User: The target is D-aminoacyl-tRNA deacylase from Alteromonas mediterranea.

Target sequence: MIGLIQRVSEANVTVAGEVIGEIGKGMLVLLGVEKEDGDAEIEKLANKLCRYRMFSDEDGKMNLNIEQVGGEILVVSQFTLVADTQKGNRPGFSRGATPEHGEAIYKKFVHALRAKGMAVSTGEFGADMQVGLVNDGPVTFHFNV

Starting minibinder: GRVLSKEDLNKFLIAVKIALEIAGPGEEVSLPFNEPVEKSDEKVEVFTFDVNGRKVTIYFIDDGKNKTIKYEIS

This is the structural model for those sequences.
């Protein structure tokens, strides 16, 4: 399971000219779901995001996590991943993650964050989304669990 | 959602990371999601983002011998 995390002062998701999700101060999460992702990967990434110290304290040091600053999370799923087909040279559909698997894991991930007490907004899985954000410094993280 | 290889997802995330690194503090970034990867030919893949009103174009170039990443701001 892949997460690209950007610290933001605000972010939103627009579909067909309408804002469908928005946050203030917090993090934008670009989620990539892999074929083998399940409950273990969901829990590992959700725990990591909630505990990771990426917010400045009173001294300007990144000692605070998202919960400590009352931050919000915007979760956007980019794409359904397809497993590598290097073991089979068949034309057509590869033996990868399906859109149904990608959406199911995405929804479970959002639920796991909310169950931890996080304020979570989402995009629309599979839609043509436009994501806008205001950068809150050069604080970008890439997790692969 | 669109169906992508792991390689294509990694390219998109690298391109997004480049755009976010170009963005200064307080700058606005616009990321079109589920936009098809633009290809000028089989050896070049292109991503385009808006960073604070500027167009950031990221090129993934594979000439069969070397893989190169380049970007331009316009």
């Amino acid at each position: 399971m892949i997460g690209l995390i950007q610290r933001v002062s605000e972010a939103n998701v627009t579909v067909a000219g309408e804002v469908i999700g928005e946050i203030g101060k917090g993090m934008l999460v670009l989620l990539g779901v892999e074929k083998e992702d399940g409950d273990a990967e969901i829990e590992k990434l959700a725990n990591k995001l909630c505990r990771y110290r990426m917010f400045s304290d009173e001294d300007g040091k990144m000692n605070l996590n998202i919960e400590q600053v009352g931050g919000e999370i915007l979760v956007v799923s980019q794409f359904t991943l397809v497993a590598d087909t290097q073991k089979g040279n068949r034309p057509g559909f590869s033996r990868g993650a399906t859109p149904e698997h990608g959406e199911a894991i995405y929804k479970k991930f959002v639920h796991a964050l909310r169950a931890k007490g996080m304020a979570v907004s989402t995009g629309e899985f599979g839609a043509d989304m436009q994501v806008g954000l205001v950068n809150d410094g050069p604080v970008t993280f890439h997790f692969n669990v | 959602g669109r169906v992508l290889s792991k390689e294509d997802l990694n390219k998109f995330l690298i391109a997004v990371k480049i755009a976010l690194e170009i963005a200064g503090p307080g700058e606005e970034v616009s990321l079109p999601f589920n936009e098809p990867v633009e290809k000028s030919d089989e050896k070049v893949e292109v991503f385009t983002f808006d960073v604070n009103g500027r167009k950031v174009t990221i090129y993934f170039i594979d000439d069969g011998k070397n893989k190169t990443i380049k970007y331009e701001i316009s």

Expert: All structures here, and all verdicts on whether a substitution helps, hurts or preserves binding, come from computation rather than measurement.

User: The first round makes L9I and S30M in the binder. L9 rests on target F79, and S30 hydrogen-bonds to target Q130. What happens?

Expert: The pair is predicted to diminish binding sharply, with no reliable bound structure. Methionine cannot replace serine's hydroxyl, and isoleucine may fit the helix poorly, so either could be responsible.

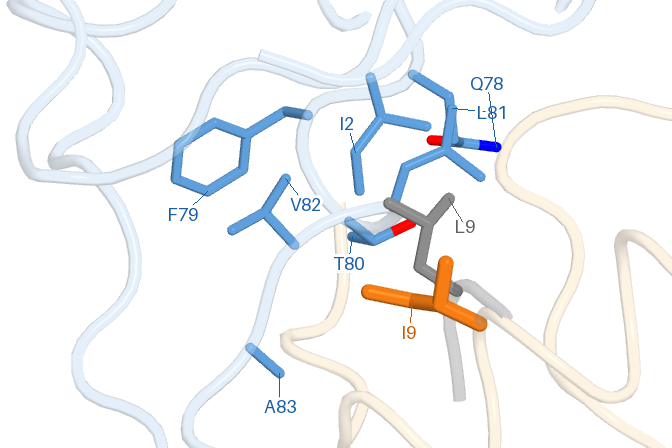
L9I near target Q78, F79 and T80, with old side chains gray, new ones orange and target residues blue. Here and below, any dashes link polar atoms that lie close in one sampled model; the discussion ignores those that don't recur across predictions.

User: What about L20V with E27A? Binder L20 packs against target Q6 and L133, while E27 makes a backbone hydrogen bond with target N135.

Expert: This variant is predicted to bind far worse and finds no dependable placement. Alanine can still make backbone bonds, so valine's shorter reach is a plausible cause, though the two effects are not separated.

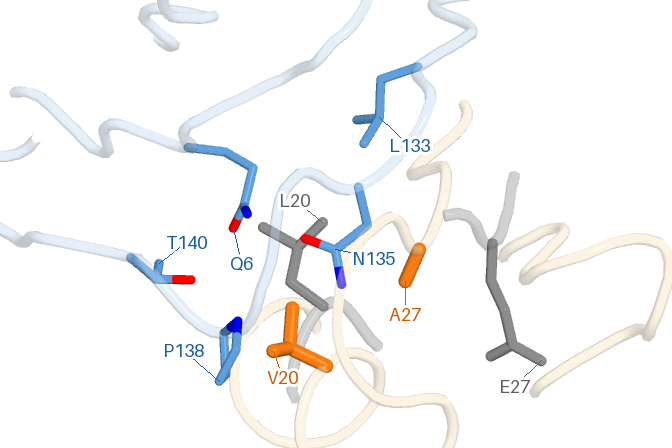
L20V and E27A beside target Q6, L133 and N135.

User: And F33M alone? Binder F33 sits against target L30, V76, Q78, M129 and V131, and its backbone bonds to M129.

Expert: F33M is predicted to boost binding and enters the working design. Methionine keeps those contacts and adds target F79, while binder R2 gains packing and a backbone bond with target Q78. A flexible chain probably fits this largely hydrophobic pocket better than a rigid ring.

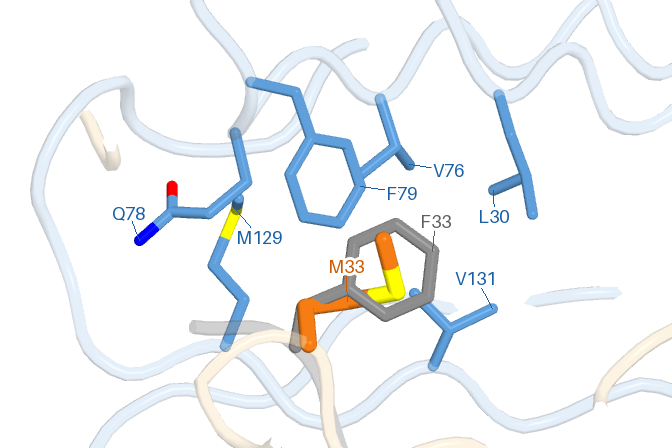
F33M among target L30, V76, Q78, F79, M129 and V131.

User: Next come F12M, V29Y and L31Q. Binder F12 touches target F79, V29 packs on and backbone-bonds to target L133, and L31 backbone-bonds to target V131.

Expert: Much weaker binding is predicted, and the complex cannot be modelled with confidence. Tyrosine may crowd the paired strands, and glutamine puts a polar group in hydrophobic surroundings, but no single substitution can be blamed.

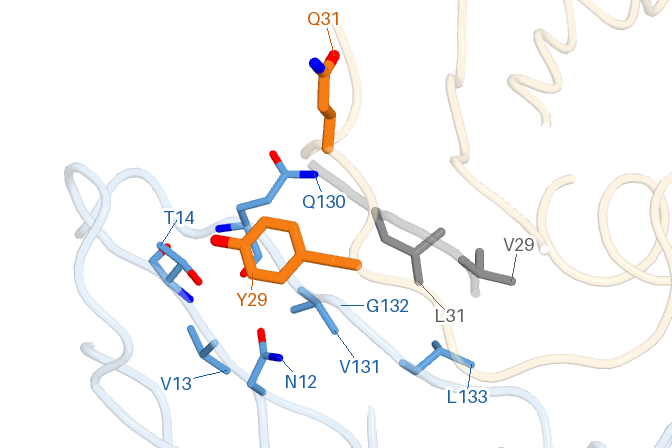
V29Y and L31Q near target Q130, V131 and L133.

User: How does E27P fare? The binder's glutamate lies in a strand, its backbone bonded to target N135.

Expert: It is predicted to bind far more weakly, with no convincing bound arrangement. Proline lacks an amide hydrogen and restricts the backbone, which likely disrupts the pairing between binder and target strands.

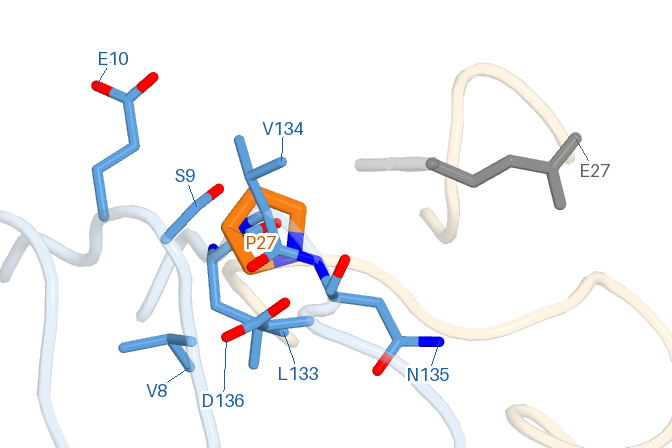
E27P next to target L133, V134 and N135.

User: What of G1S and L31N? Binder G1 only grazes target Q78, P99, F125 and G126, and L31 has its backbone bond to target V131.

Expert: These are predicted to diminish binding greatly, leaving no trustworthy model of the complex. Like the earlier glutamine, asparagine makes binder position 31 polar. That suggests the position needs a hydrophobic side chain, although neither was tried alone.

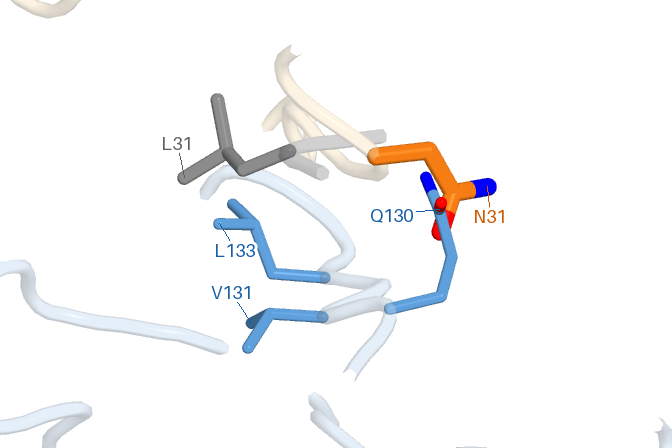
L31N beside target Q130, V131 and L133.

User: Now L4M, L13F and L31I. Binder L4 packs on target F79 and backbone-bonds to T80 and V82. Binder L13 touches target L4, and binder L31 pairs with target V131.

Expert: The variant is predicted to bind more tightly, so all three join the working design. The binder shifts, with F13 spreading over target I2, L4, L30, L31 and G32. Binder M4 lies against target Q78 and T80, and I31 retains the backbone bond. The larger ring plausibly covers more hydrophobic surface, but the gain belongs to the set.

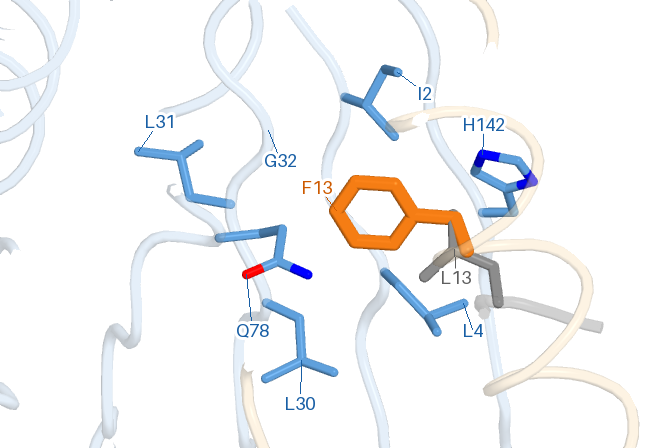
L13F among target I2, L4, L30, L31 and G32.

User: Suppose we make F13V, S30A and P32S. Binder F13 covers that patch, while S30 hydrogen-bonds to target Q130 and P32 packs against it.

Expert: Binding is predicted to be far worse, and no reliable placement emerges. Valine offers less surface, alanine has no hydroxyl, and serine loosens a backbone that proline constrained. Any of these might contribute.

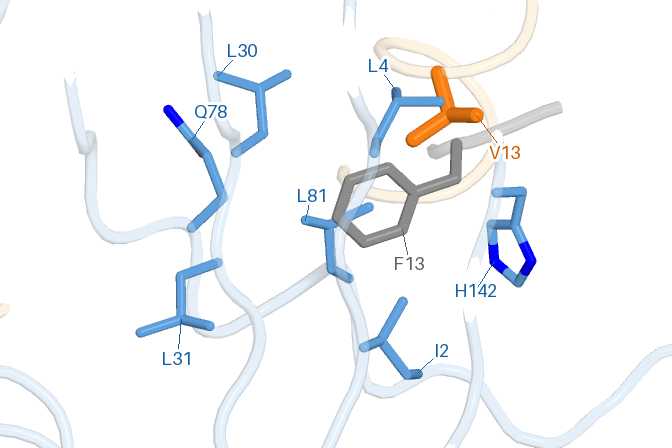
F13V facing target I2, L4, L30 and L31.

User: What about L20P and E38N? Binder L20 contacts target Q6 and L133, and E38 forms a salt bridge with target K87.

Expert: Together they are predicted to diminish binding severely, with no credible bound structure. Proline probably distorts the binder's helix, and neutral asparagine cannot maintain a salt bridge.

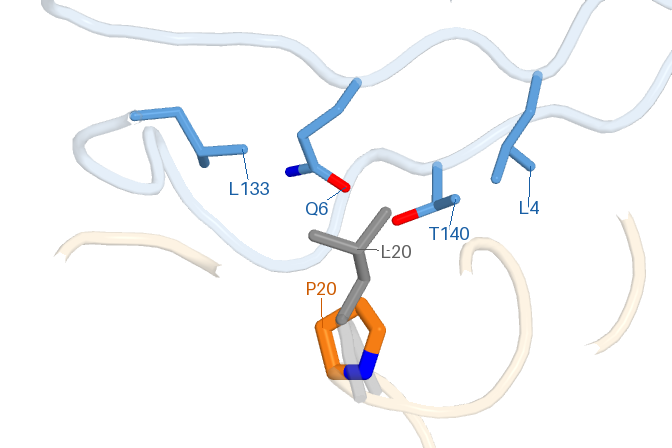
L20P near target L4, Q6, L133 and T140.

User: This round pairs F13V with M33F. Binder F13 lies on the patch around target L4, and M33 occupies the pocket by target V76 and M129.

Expert: The pair is predicted to bind worse. The binder moves, and V13 touches target I2, L4 and H142 but misses L30, L31 and G32. Binder F33 keeps methionine's contacts. Lost coverage at position 13 and a stiffer side chain at 33 could both matter.

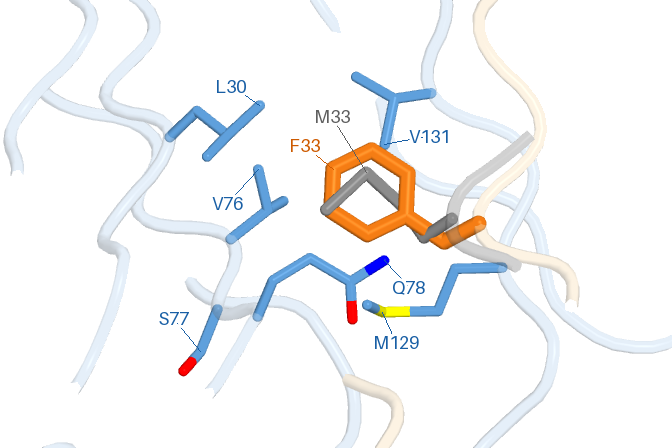
M33F among target L30, V76, Q78, M129 and V131.

User: And V3Y? Binder V3 rests against target G96, A97 and T98.

Expert: Predicted binding is essentially unchanged, and the working design keeps valine. Tyrosine packs only on target T98, and binder R2 loses touch with target V82. This loop seems to accommodate extra bulk without rewarding it.

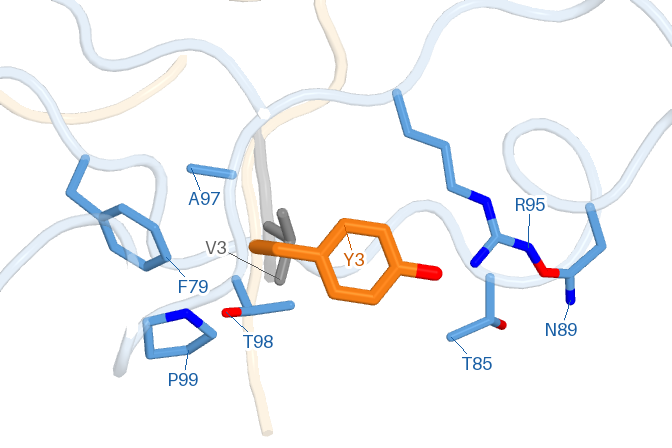
V3Y near target R95, A97, T98 and P99.

User: What does the reversal M4L do? Binder M4 contacts target Q78 and T80.

Expert: It is predicted to bind about equally well, so methionine stays. Leucine merely brushes target F79 through V82. This suggests the earlier three-way gain owed more to L13F, L31I or both than to L4M.

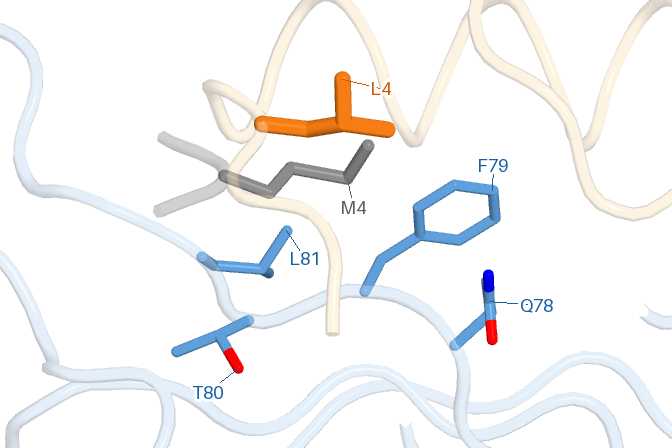
M4L beside target Q78, F79, T80 and L81.

User: How about M4R with G26D? Binder M4 still meets target Q78 and T80, and G26 makes a backbone bond to target N135.

Expert: The prediction is for little change in binding, and neither is carried forward. Binder R4 packs on target F79 and V82, and D26 preserves the backbone bond. Both positions appear tolerant, perhaps because the charged ends can reach water.

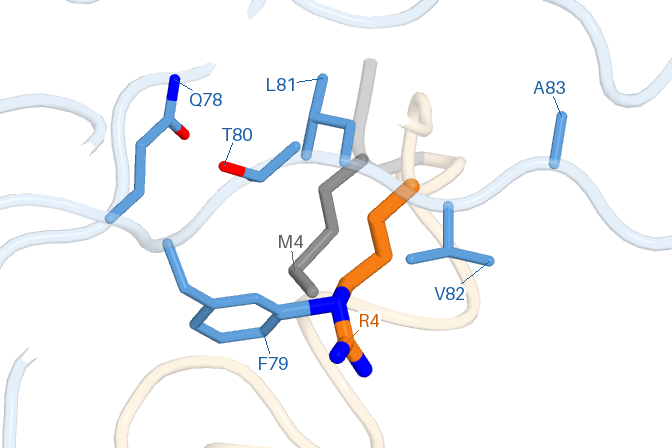
M4R alongside target Q78, F79, T80 and V82.

User: Next are V16L and P32G. Binder V16 packs against target L4 and L30, and P32 against target Q130.

Expert: This combination is predicted to bind much more weakly. The binder shifts, L16 retains only target L4, and G32 hardly reaches target M129 and Q130. Binder F13 also loses target G32. Leucine may crowd the helix against the target, or glycine may leave the strand too flexible.

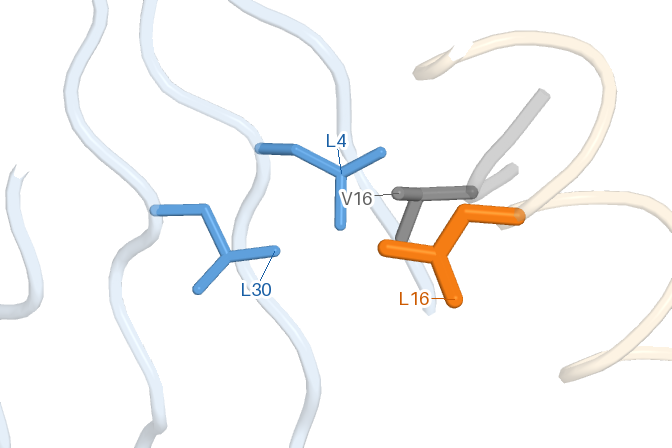
V16L facing target L4 and L30.

User: What about E27R and I31V? Binder E27 and I31 bond through their backbones to target N135 and V131, respectively.

Expert: They are predicted to diminish binding. Both backbone bonds survive, but the binder repositions, with M4 and L9 losing target Q78 while R2 and M4 gain target F79. The contacts do not clearly explain the decline, which could reflect the reversed charge or the smaller valine.

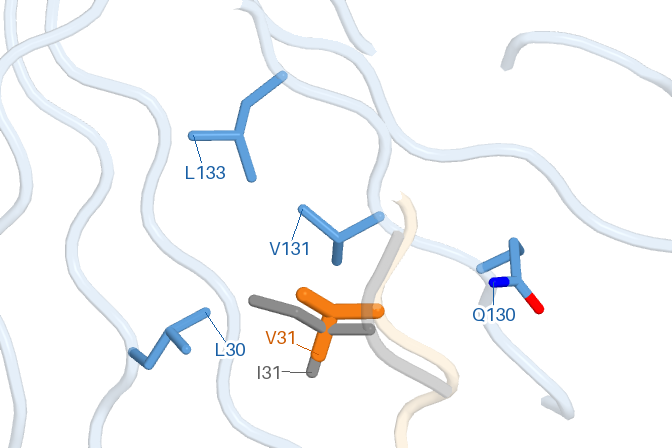
I31V near target L30, V131 and L133.

User: Now V16A and E35K. Binder V16 touches target L4 and L30, and E35 lies against target T80.

Expert: The pair is predicted to bind better, and the working design takes both. Binder A16 and K35 only skim the target, but G1 and V3 gain backbone bonds to target D84 and V82, while binder K6 loses its salt bridge with target E34. Alanine may let the helix settle, or lysine may suit nearby target D128. Neither effect is isolated.

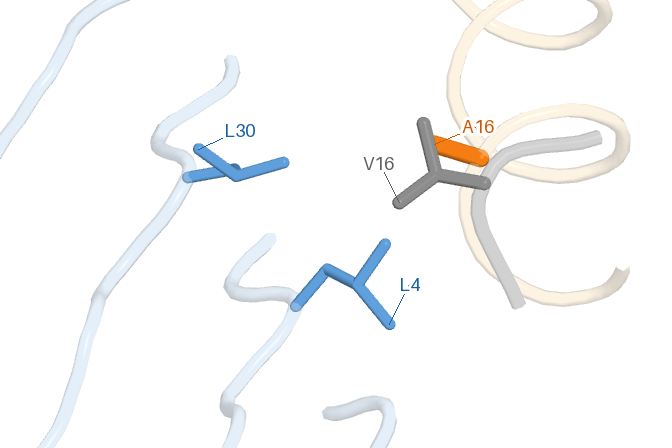
V16A opposite target L4 and L30.

User: And N10R with K11Y? Binder N10 just brushes target I2, and K11 has no lasting contact with the target.

Expert: Far weaker binding is predicted. Binder R10 forms a salt bridge with target E34, and Y11 makes no stable contact. However, the new backbone bonds to target D84 and V82 disappear, as does binder R2's packing on target L81. The salt bridge apparently cannot offset the disturbed N-terminal segment.

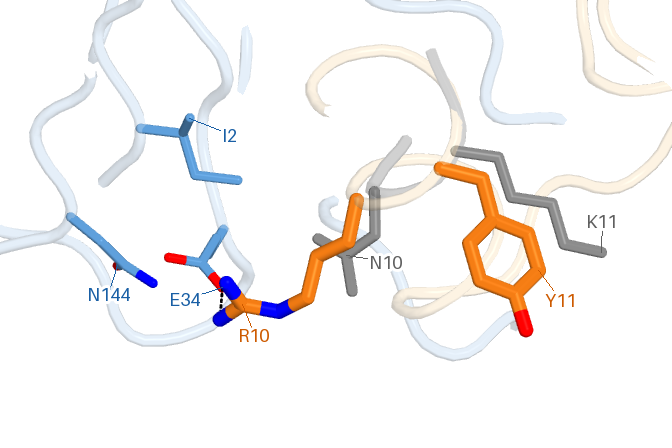
N10R and K11Y with target I2, E34 and N144.

User: Which design comes out best overall?

Expert: The working design carrying L4M, L13F, V16A, L31I, F33M and E35K is predicted to bind far better than the start, with a confidently modelled interface.

Its sequence is: GRVMSKEDLNKFFIAAKIALEIAGPGEEVSIPMNKPVEKSDEKVEVFTFDVNGRKVTIYFIDDGKNKTIKYEIS

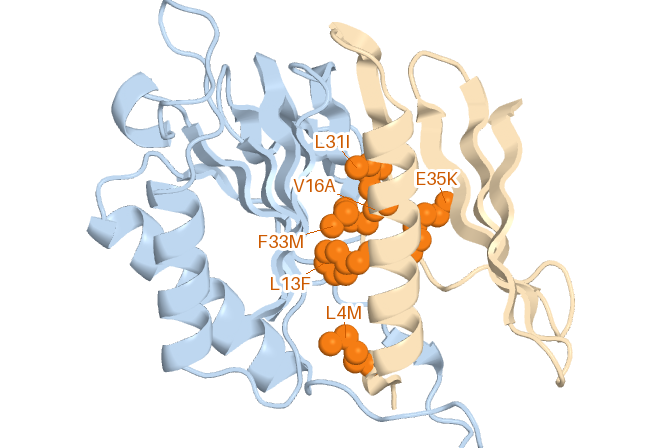
The whole final complex, with the target pale blue, the binder pale orange and side chains that differ from the start as orange spheres.

User: What does this target want from a binder?

Expert: The predictions favor a strand paired along target M129, V131, L133 and N135, using the backbone of binder positions 33, 31, 29, 27 and 26. Flexible, hydrophobic methionine is preferred at 33, in the pocket formed by target L30, V76, Q78, M129 and V131. The best design also has hydrophobic V29 and I31, with S30 hydrogen-bonded to target Q130 and proline retained at 32.

On the binder's helix, the predictions favor a large aromatic at 13 over target I2, L4 and L30, flanked by hydrophobic L9 and F12. Leucine at 20 reaches target L133, and a small residue appears to suit 16. The binder's N-terminal segment adds backbone bonds to target V82, D84 and G96, and its positions 3 and 4 tolerated different side chains.

The clearest thing to avoid is proline at binder position 27. Proline or valine at 20, polar residues at 31, valine at 13, leucine at 16 and replacements of S30 or P32 also accompanied weaker predicted binding, though always alongside other substitutions. Gaining a salt bridge does not ensure a better prediction when backbone pairing is lost elsewhere.